Side-chain swaps in a nanobody designed against a DUF7124 protein

The target was a bacterial DUF7124 domain-containing protein. Its site spanned strands, helices and loops, mixing hydrophobic and charged residues.

Target sequence: MANDDEEERLLAHLISFDIDGTMEFGDPPGGVTVEMVKRAQELGFLIGSCSDRFPSAQRTMWEAHGVRYDFVAAKHMLPDIRSRFEADRYVHIGDRDIDQQLAEQAGFEFFWDHEGVSEPWLAWLEAHADQ

Starting nanobody sequence: EVQLVESGGGVVQPGGSLRLSCAASGFTISDFLLYWYRQAAGIERELIARITPSGGTRYVDSVKGRFTISRDNSENTMYLQMNSLRAEDTGLYYCAAKQNIIVDGETYDYWGQGTLVTVSS

Here is the predicted structure of the unmutated complex.
Amino acid sequence: MANDDEEERLLAHLISFDIDGTMEFGDPPGGVTVEMVKRAQELGFLIGSCSDRFPSAQRTMWEAHGVRYDFVAAKHMLPDIRSRFEADRYVHIGDRDIDQQLAEQAGFEFFWDHEGVSEPWLAWLEAHADQ
Amino acid sequence: EVQLVESGGGVVQPGGSLRLSCAASGFTISDFLLYWYRQAAGIERELIARITPSGGTRYVDSVKGRFTISRDNSENTMYLQMNSLRAEDTGLYYCAAKQNIIVDGETYDYWGQGTLVTVSS
């Protein structure tokens, strides 16, 4: 068993959500619900947002919906999120080509918001729940 | 002035226990991710445990089941309870606090100076 060689695989996975066009409370609204975010957090994921909104606005929106976020940042700061938070995998969920481009450039796996209401990222979340 | 100060290190026999403290001053820890790192002589500092603002904990395999990270926001202090200590746990233990709100040019990380733990018979 190679567990000694993989001591960091018990670190939490990290999901970054765009807000507008992605979260149900965004403007325009997207397909990712607060319930889905809370489920990811229950599964042990670090969750937060990288959005074009100011971080203080992002904080207010999460708090208004009863979510205890782990981070908020401007969208261009995805590389900083990757460098600041130790995680086994990094995921960004968004609704525009720029979300995909920025996520991939920062070394994030990318999923569209409509995939977040259906497979495959939901199945991925369930499969990685204790890692 | 902003500081993180570790304490509680010392010399202990294998199988023994120590409790480390990391006291913050000049800022409040409630919105920070808090970390314990350790560094053995001649190697890079390694992350061993992390606790989020929401209370979520994670450990590397080598300490899981033996070490417990906790935070007390009212005392502005983080702790590391270390049980069943082994010789390979010997090292300098650092605490760190990383801000969970990331703004360009104004994001802060704070580090302590370390406290020495020696496990020897």

All structures and outcomes here were computed rather than measured. Residues are numbered sequentially along each chain, not by an antibody scheme, and every swap was in the nanobody.

The first mutant combined Leu33→Met in CDR1 with Asn100→Ile in CDR3, and the model expected binding to rise. The starting nanobody had no reliable placement on the target. Now Met33 rested against target Phe85, while Ile100 packed against target Tyr69 and Asp70 and formed a backbone hydrogen bond with target Val72. A hydrophobic side chain may have helped seat CDR3 along the target strand, though either swap could have been responsible. This became the current lead.

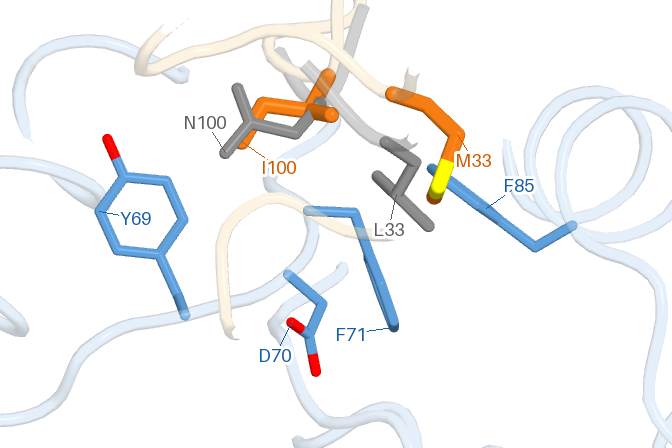
Asn100→Ile and Leu33→Met, with old side chains gray, new ones orange, and target Tyr69, Asp70, Phe71 and Phe85 blue. The close-ups each come from a single predicted structure, whose polar contacts are dashed; some don't hold up in repeat predictions, and the text doesn't count them.

The model said Ile101→Leu in CDR3 greatly weakened the interface. Ile101 had lain against target Arg59 and Val72, but the mutant could not be placed confidently. Isoleucine branches closer to the backbone than leucine and favors extended conformations, which may have mattered beside a strand. Ile101 stayed.

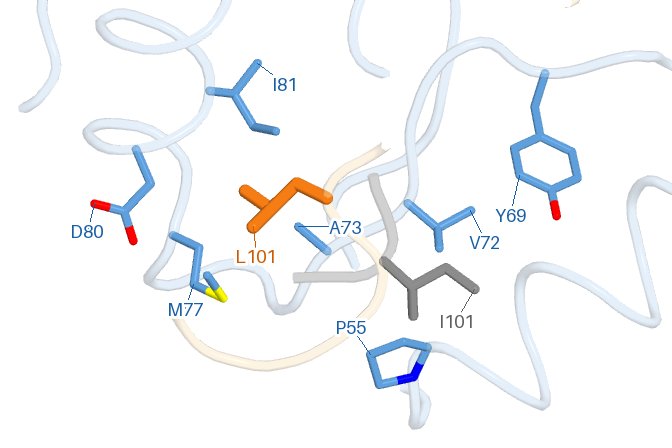
Ile101→Leu near target Pro55, Tyr69, Val72 and Ala73.

For Arg50→Asn in CDR2, predicted binding deteriorated sharply. Arg50 had only grazed target Leu46, yet without it the complex became uncertain. That slight contact did not explain so large a loss, and Arg50 was retained.

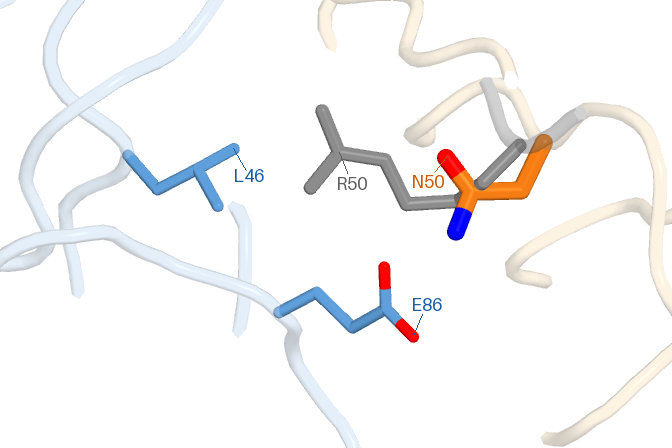
Arg50→Asn with target Leu46 and Glu86.

Asp104→Glu in CDR3 seemed to help modelled binding. Asp104 had just brushed target Met77, whereas Glu104 packed against it and hydrogen-bonded to target His76. The extra methylene probably supplied the reach. Although binder Ser54 lost a hydrogen bond to target Asp70, this mutant became the current lead.

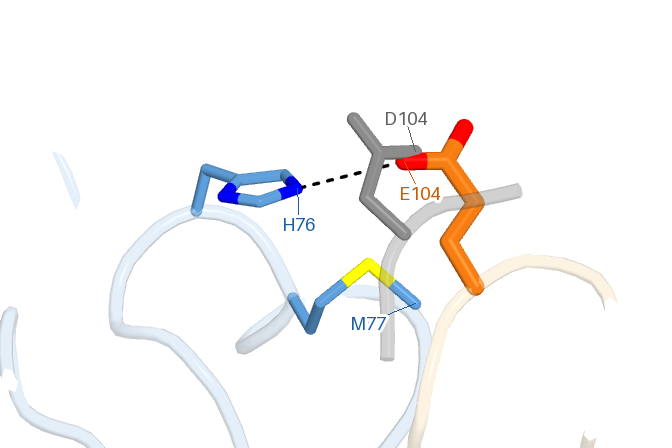
Asp104→Glu beside target His76 and Met77.

With Thr57→Ile in CDR2 and Val103→Ile in CDR3, the binder was predicted to underperform the current lead. Neither residue at 57 made steady contact, and Ile103 lost the packing that valine had against target Pro55. Hydrogen bonds also shifted: binder Thr52 and Ser54 gained them with target Asp70, while binder Arg58 and Gln99 lost theirs with target Gly44 and Arg84. The larger residue at 103 may have nudged the binder, but was never tested alone. The pair was dropped.

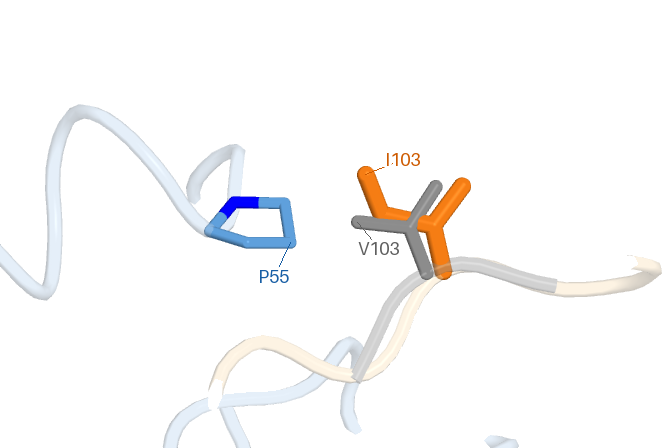
Val103→Ile beside target Pro55.

For Ile100→Tyr with Glu104→Asp, the model expected binding to fall steeply. No dependable arrangement remained to support the contacts of Ile100 by the target strand or of Glu104 with target His76 and Met77. Because Asp104 merely restored the earlier lead's residue, tyrosine accounted for the lost placement, perhaps through its bulk. Both swaps were discarded.

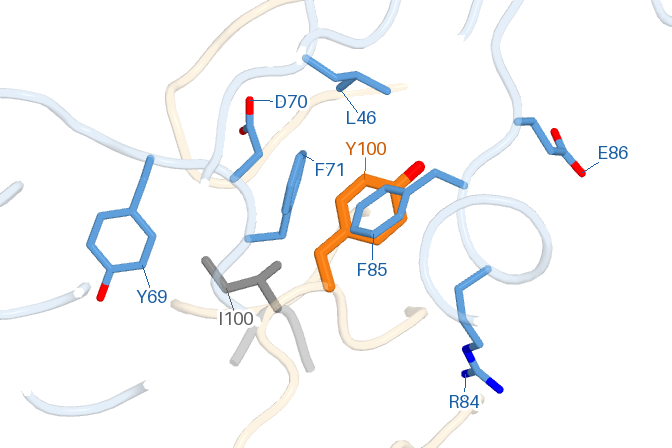
Ile100→Tyr among target Tyr69, Asp70, Phe71, Arg84 and Phe85.

According to the model, Ser30→Tyr in CDR1 with Ile100→Trp severely weakened the interface. Ser30 had made no steady contact, while Ile100 had nestled against target Tyr69 and Asp70. The mutant had no convincing fit and was set aside, with the large indole the likelier, though unproven, cause.

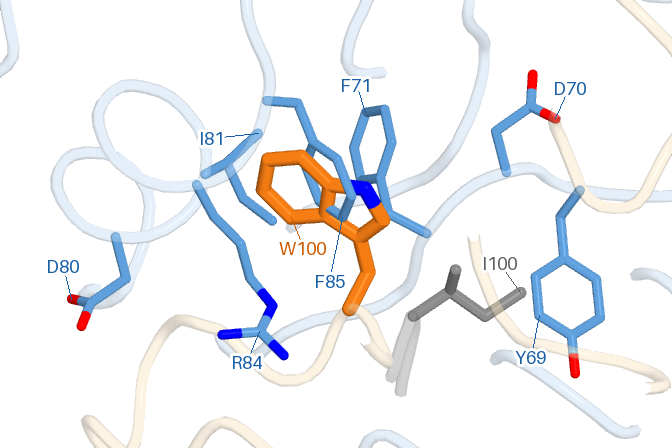
Ile100→Trp, overlaid on the earlier design's pose, with target Tyr69, Asp70, Phe71 and Phe85.

For Ser54→Gly in CDR2 with Ile100→Phe, computed binding deteriorated greatly. Ser54 had leaned on target Arg68, but neither that contact nor those at 100 could be assigned in the uncertain complex. Glycine may have loosened CDR2. Still, all three mutants with an aromatic residue at 100 fared alike, suggesting limited room there. The lead was unchanged.

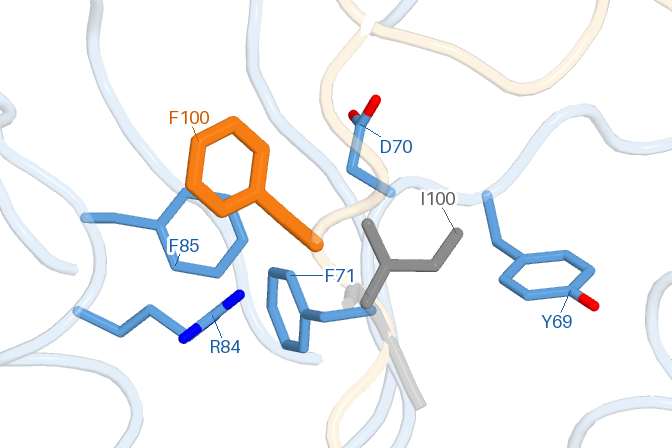
Ile100→Phe with target Tyr69, Asp70, Phe71, Arg84 and Phe85.

Arg50→Trp with Pro53→Arg, both in CDR2, seemed to hurt predicted binding badly. In the current lead, Arg50 lay against target Leu10, and Pro53 skimmed target Arg68, Tyr69 and Asp70. The mutant could not be positioned reliably and was rejected. A bulky ring at 50, the loss of proline's rigidity, or a positive charge near target Arg68 could each have contributed.

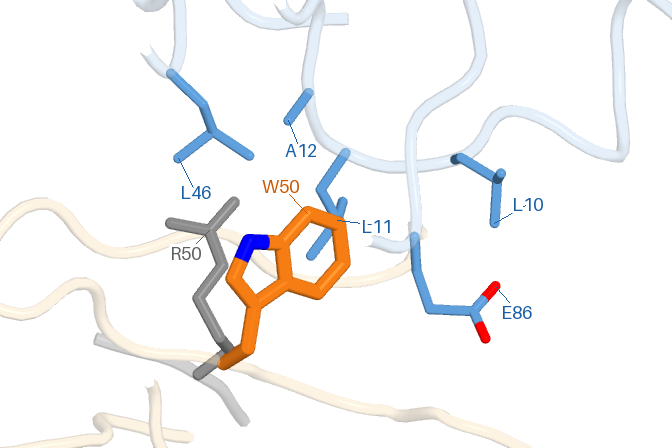
Arg50→Trp near target Leu10, Ala12, Leu46 and Glu86.

With Thr52→Ala and Thr57→Ile in CDR2, the binder outperformed the current lead in the model. Ala52, like threonine, only grazed target Leu46 and Asp70, and position 57 still had no steady partner. The differences lay elsewhere: binder Ser54 gained side-chain and backbone hydrogen bonds to target Asp70, binder Arg50 packed against target Leu46, and binder Asp61 no longer sat near the like charge of target Glu8. A smaller residue at 52 may have let the loop settle, though neither swap was isolated. Both were carried forward.

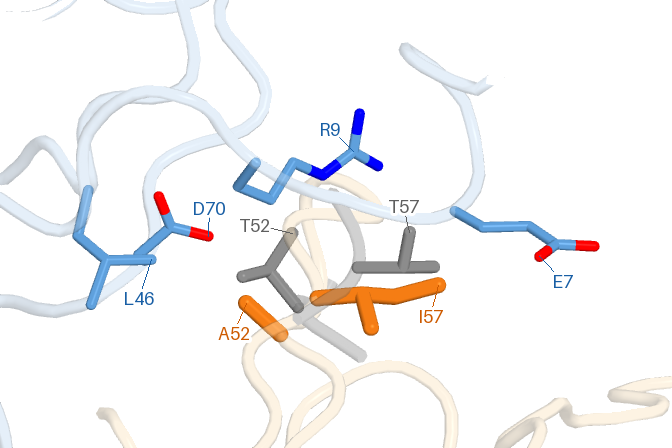
Thr52→Ala and Thr57→Ile with target Glu7, Arg9, Leu46 and Asp70.

For Tyr35→Pro in CDR1 with Arg58→Thr in CDR2, the model expected binding to rise. Tyr35 had hydrogen-bonded to target Glu86 and the backbone of target Arg84, whereas Pro35 made no lasting contact. Thr58 still touched target Ala12 but gave up arginine's salt bridge with target Asp88. Binder Arg50 and Ile102 also lost packing against target Leu46 and Phe85, respectively. In exchange, target Glu86 gained a salt bridge with binder Arg50 and packing from binder Tyr37, and binder Ser54 settled against target Arg68. Removing the tyrosine may have freed that glutamate for better partners, so lost contacts alone were a poor guide. This became the current lead.

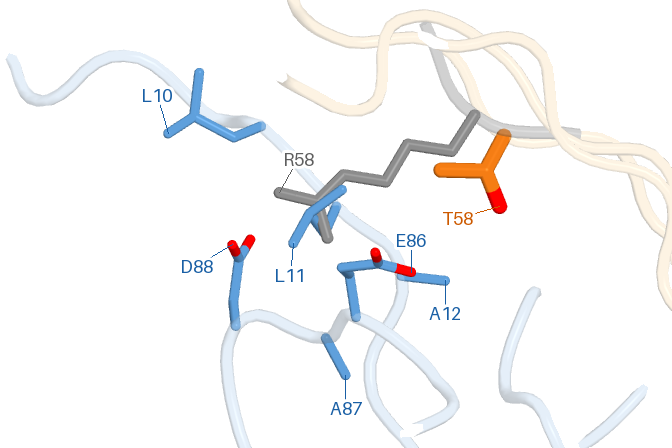
Arg58→Thr near target Leu10, Ala12, Glu86 and Asp88.

The model said Tyr59→Leu in CDR2 left the interface about as strong as before. Both side chains only brushed target Leu10, consistent with a peripheral position. The lead kept Tyr59.

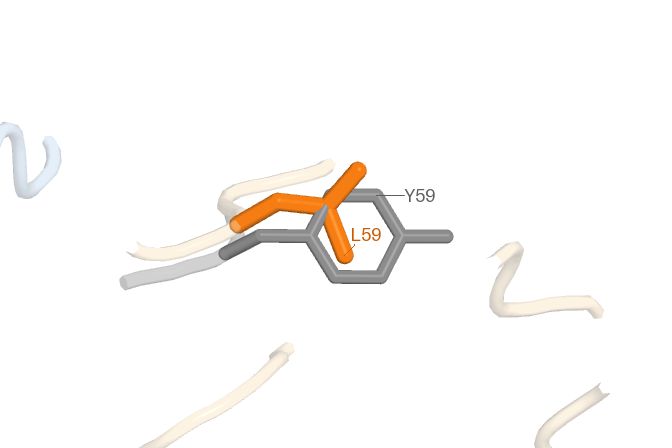
Tyr59→Leu, with no target residue close enough to draw.

For Ser54→Asp, predicted binding deteriorated. Asp54 still packed against target Arg68 and added packing and a hydrogen bond with target Gln41. However, serine's hydrogen bonds to target Asp70 gave way to two neighboring negative charges, which probably repelled each other. Binder Thr58, Val60 and Asp61 also lost contacts with target Ala12, Leu10 and Arg9. Ser54 stayed.

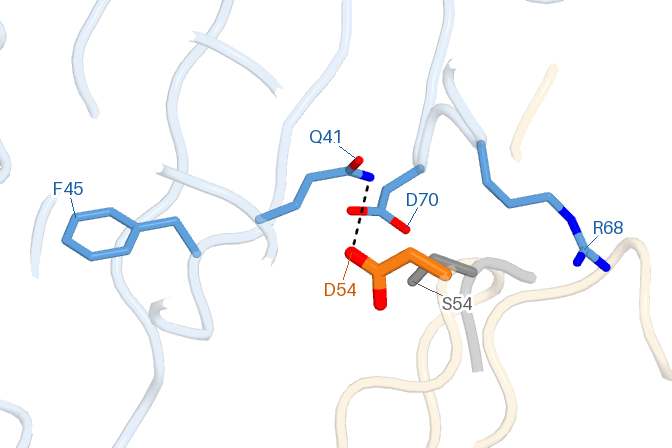
Ser54→Asp with target Gln41, Phe45, Arg68 and Asp70.

Ser54→Gln with Lys98→Gln in CDR3 seemed to hurt modelled binding greatly. Gln54 touched target Arg68 but lacked the hydrogen bonds to target Asp70. Gln98 preserved lysine's bond to the backbone of target Arg84 and added packing against target Phe85. Meanwhile, target Glu86 lost its contacts with binder Tyr37 and its salt bridge with binder Arg50. Losses at both acidic target residues plausibly added up, and neither swap was kept.

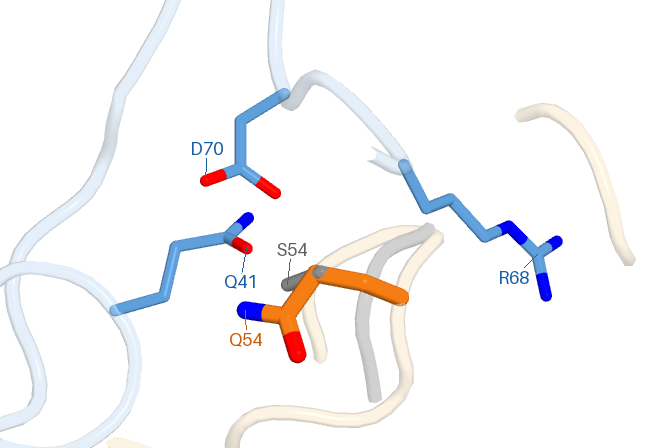
Ser54→Gln near target Gln41, Arg68 and Asp70.

With Lys98→Asp and Ile102→Leu in CDR3, the binder was predicted to fall far short of the current lead. Lys98 had bonded to the backbone of target Arg84, and Ile102 had paired its backbone with target Val72 while packing against target Ala73 and Arg84. No trustworthy placement survived. An aspartate side chain cannot ordinarily donate a hydrogen bond to a backbone carbonyl, and leucine may suit strand pairing less well, so either swap could have mattered. Both were dropped.

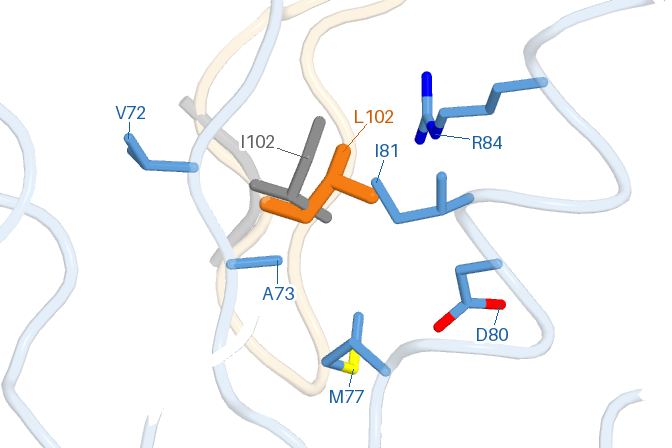
Ile102→Leu among target Val72, Ala73, Ile81 and Arg84.

For Ser54→Gln with Glu104→Lys, the model expected binding to fall. Gln54 again kept its contact with target Arg68 and lost the bonds to target Asp70. Lys104 still lay against target Met77 but no longer bonded to target His76. New packing between binder Ile102 and target Ile81 apparently did not compensate, and the lead stood.

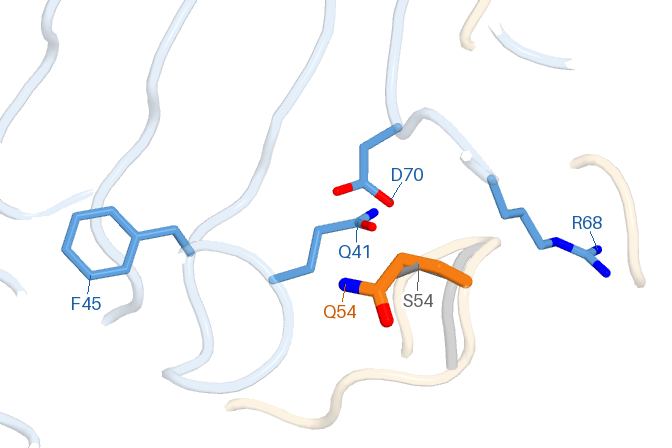
Ser54→Gln with target Gln41, Phe45, Arg68 and Asp70.

The best design overall carried Leu33→Met, Tyr35→Pro, Thr52→Ala, Thr57→Ile, Arg58→Thr, Asn100→Ile and Asp104→Glu. It had a confidently modelled interface and was predicted to bind far better than the start.

Final sequence: EVQLVESGGGVVQPGGSLRLSCAASGFTISDFMLPWYRQAAGIERELIARIAPSGGITYVDSVKGRFTISRDNSENTMYLQMNSLRAEDTGLYYCAAKQIIIVEGETYDYWGQGTLVTVSS

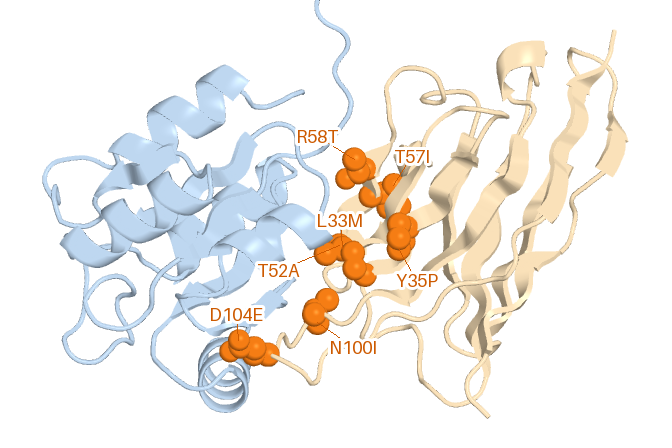
The whole final complex, with the target pale blue, the binder pale orange, and side chains that differ from the start as orange spheres.

The predictions favored a CDR3 whose backbone paired with target Val72, with isoleucines at binder positions 100 to 102 supplying the packing. Around that core, they favored binder Lys98, Gln99 and Asp109 engaging target Arg84, a glutamate at 104 long enough to reach target His76 and Met77, and hydrophobic Met33 against target Leu46 and Phe85. Target Asp70 was best served by a small hydrogen-bond donor, binder Ser54, and target Glu86 by binder Arg50 and Tyr37. The nanobody framework also took part, with Val60 against target Leu10 and Asp61 salt-bridged to target Arg9.

The predictions disfavored leucine at binder position 101, asparagine at 50 and a negative charge at 54. Aromatic residues at 100, tryptophan at 50 and glutamine at 54 also looked worth avoiding, though that evidence came mostly from paired swaps.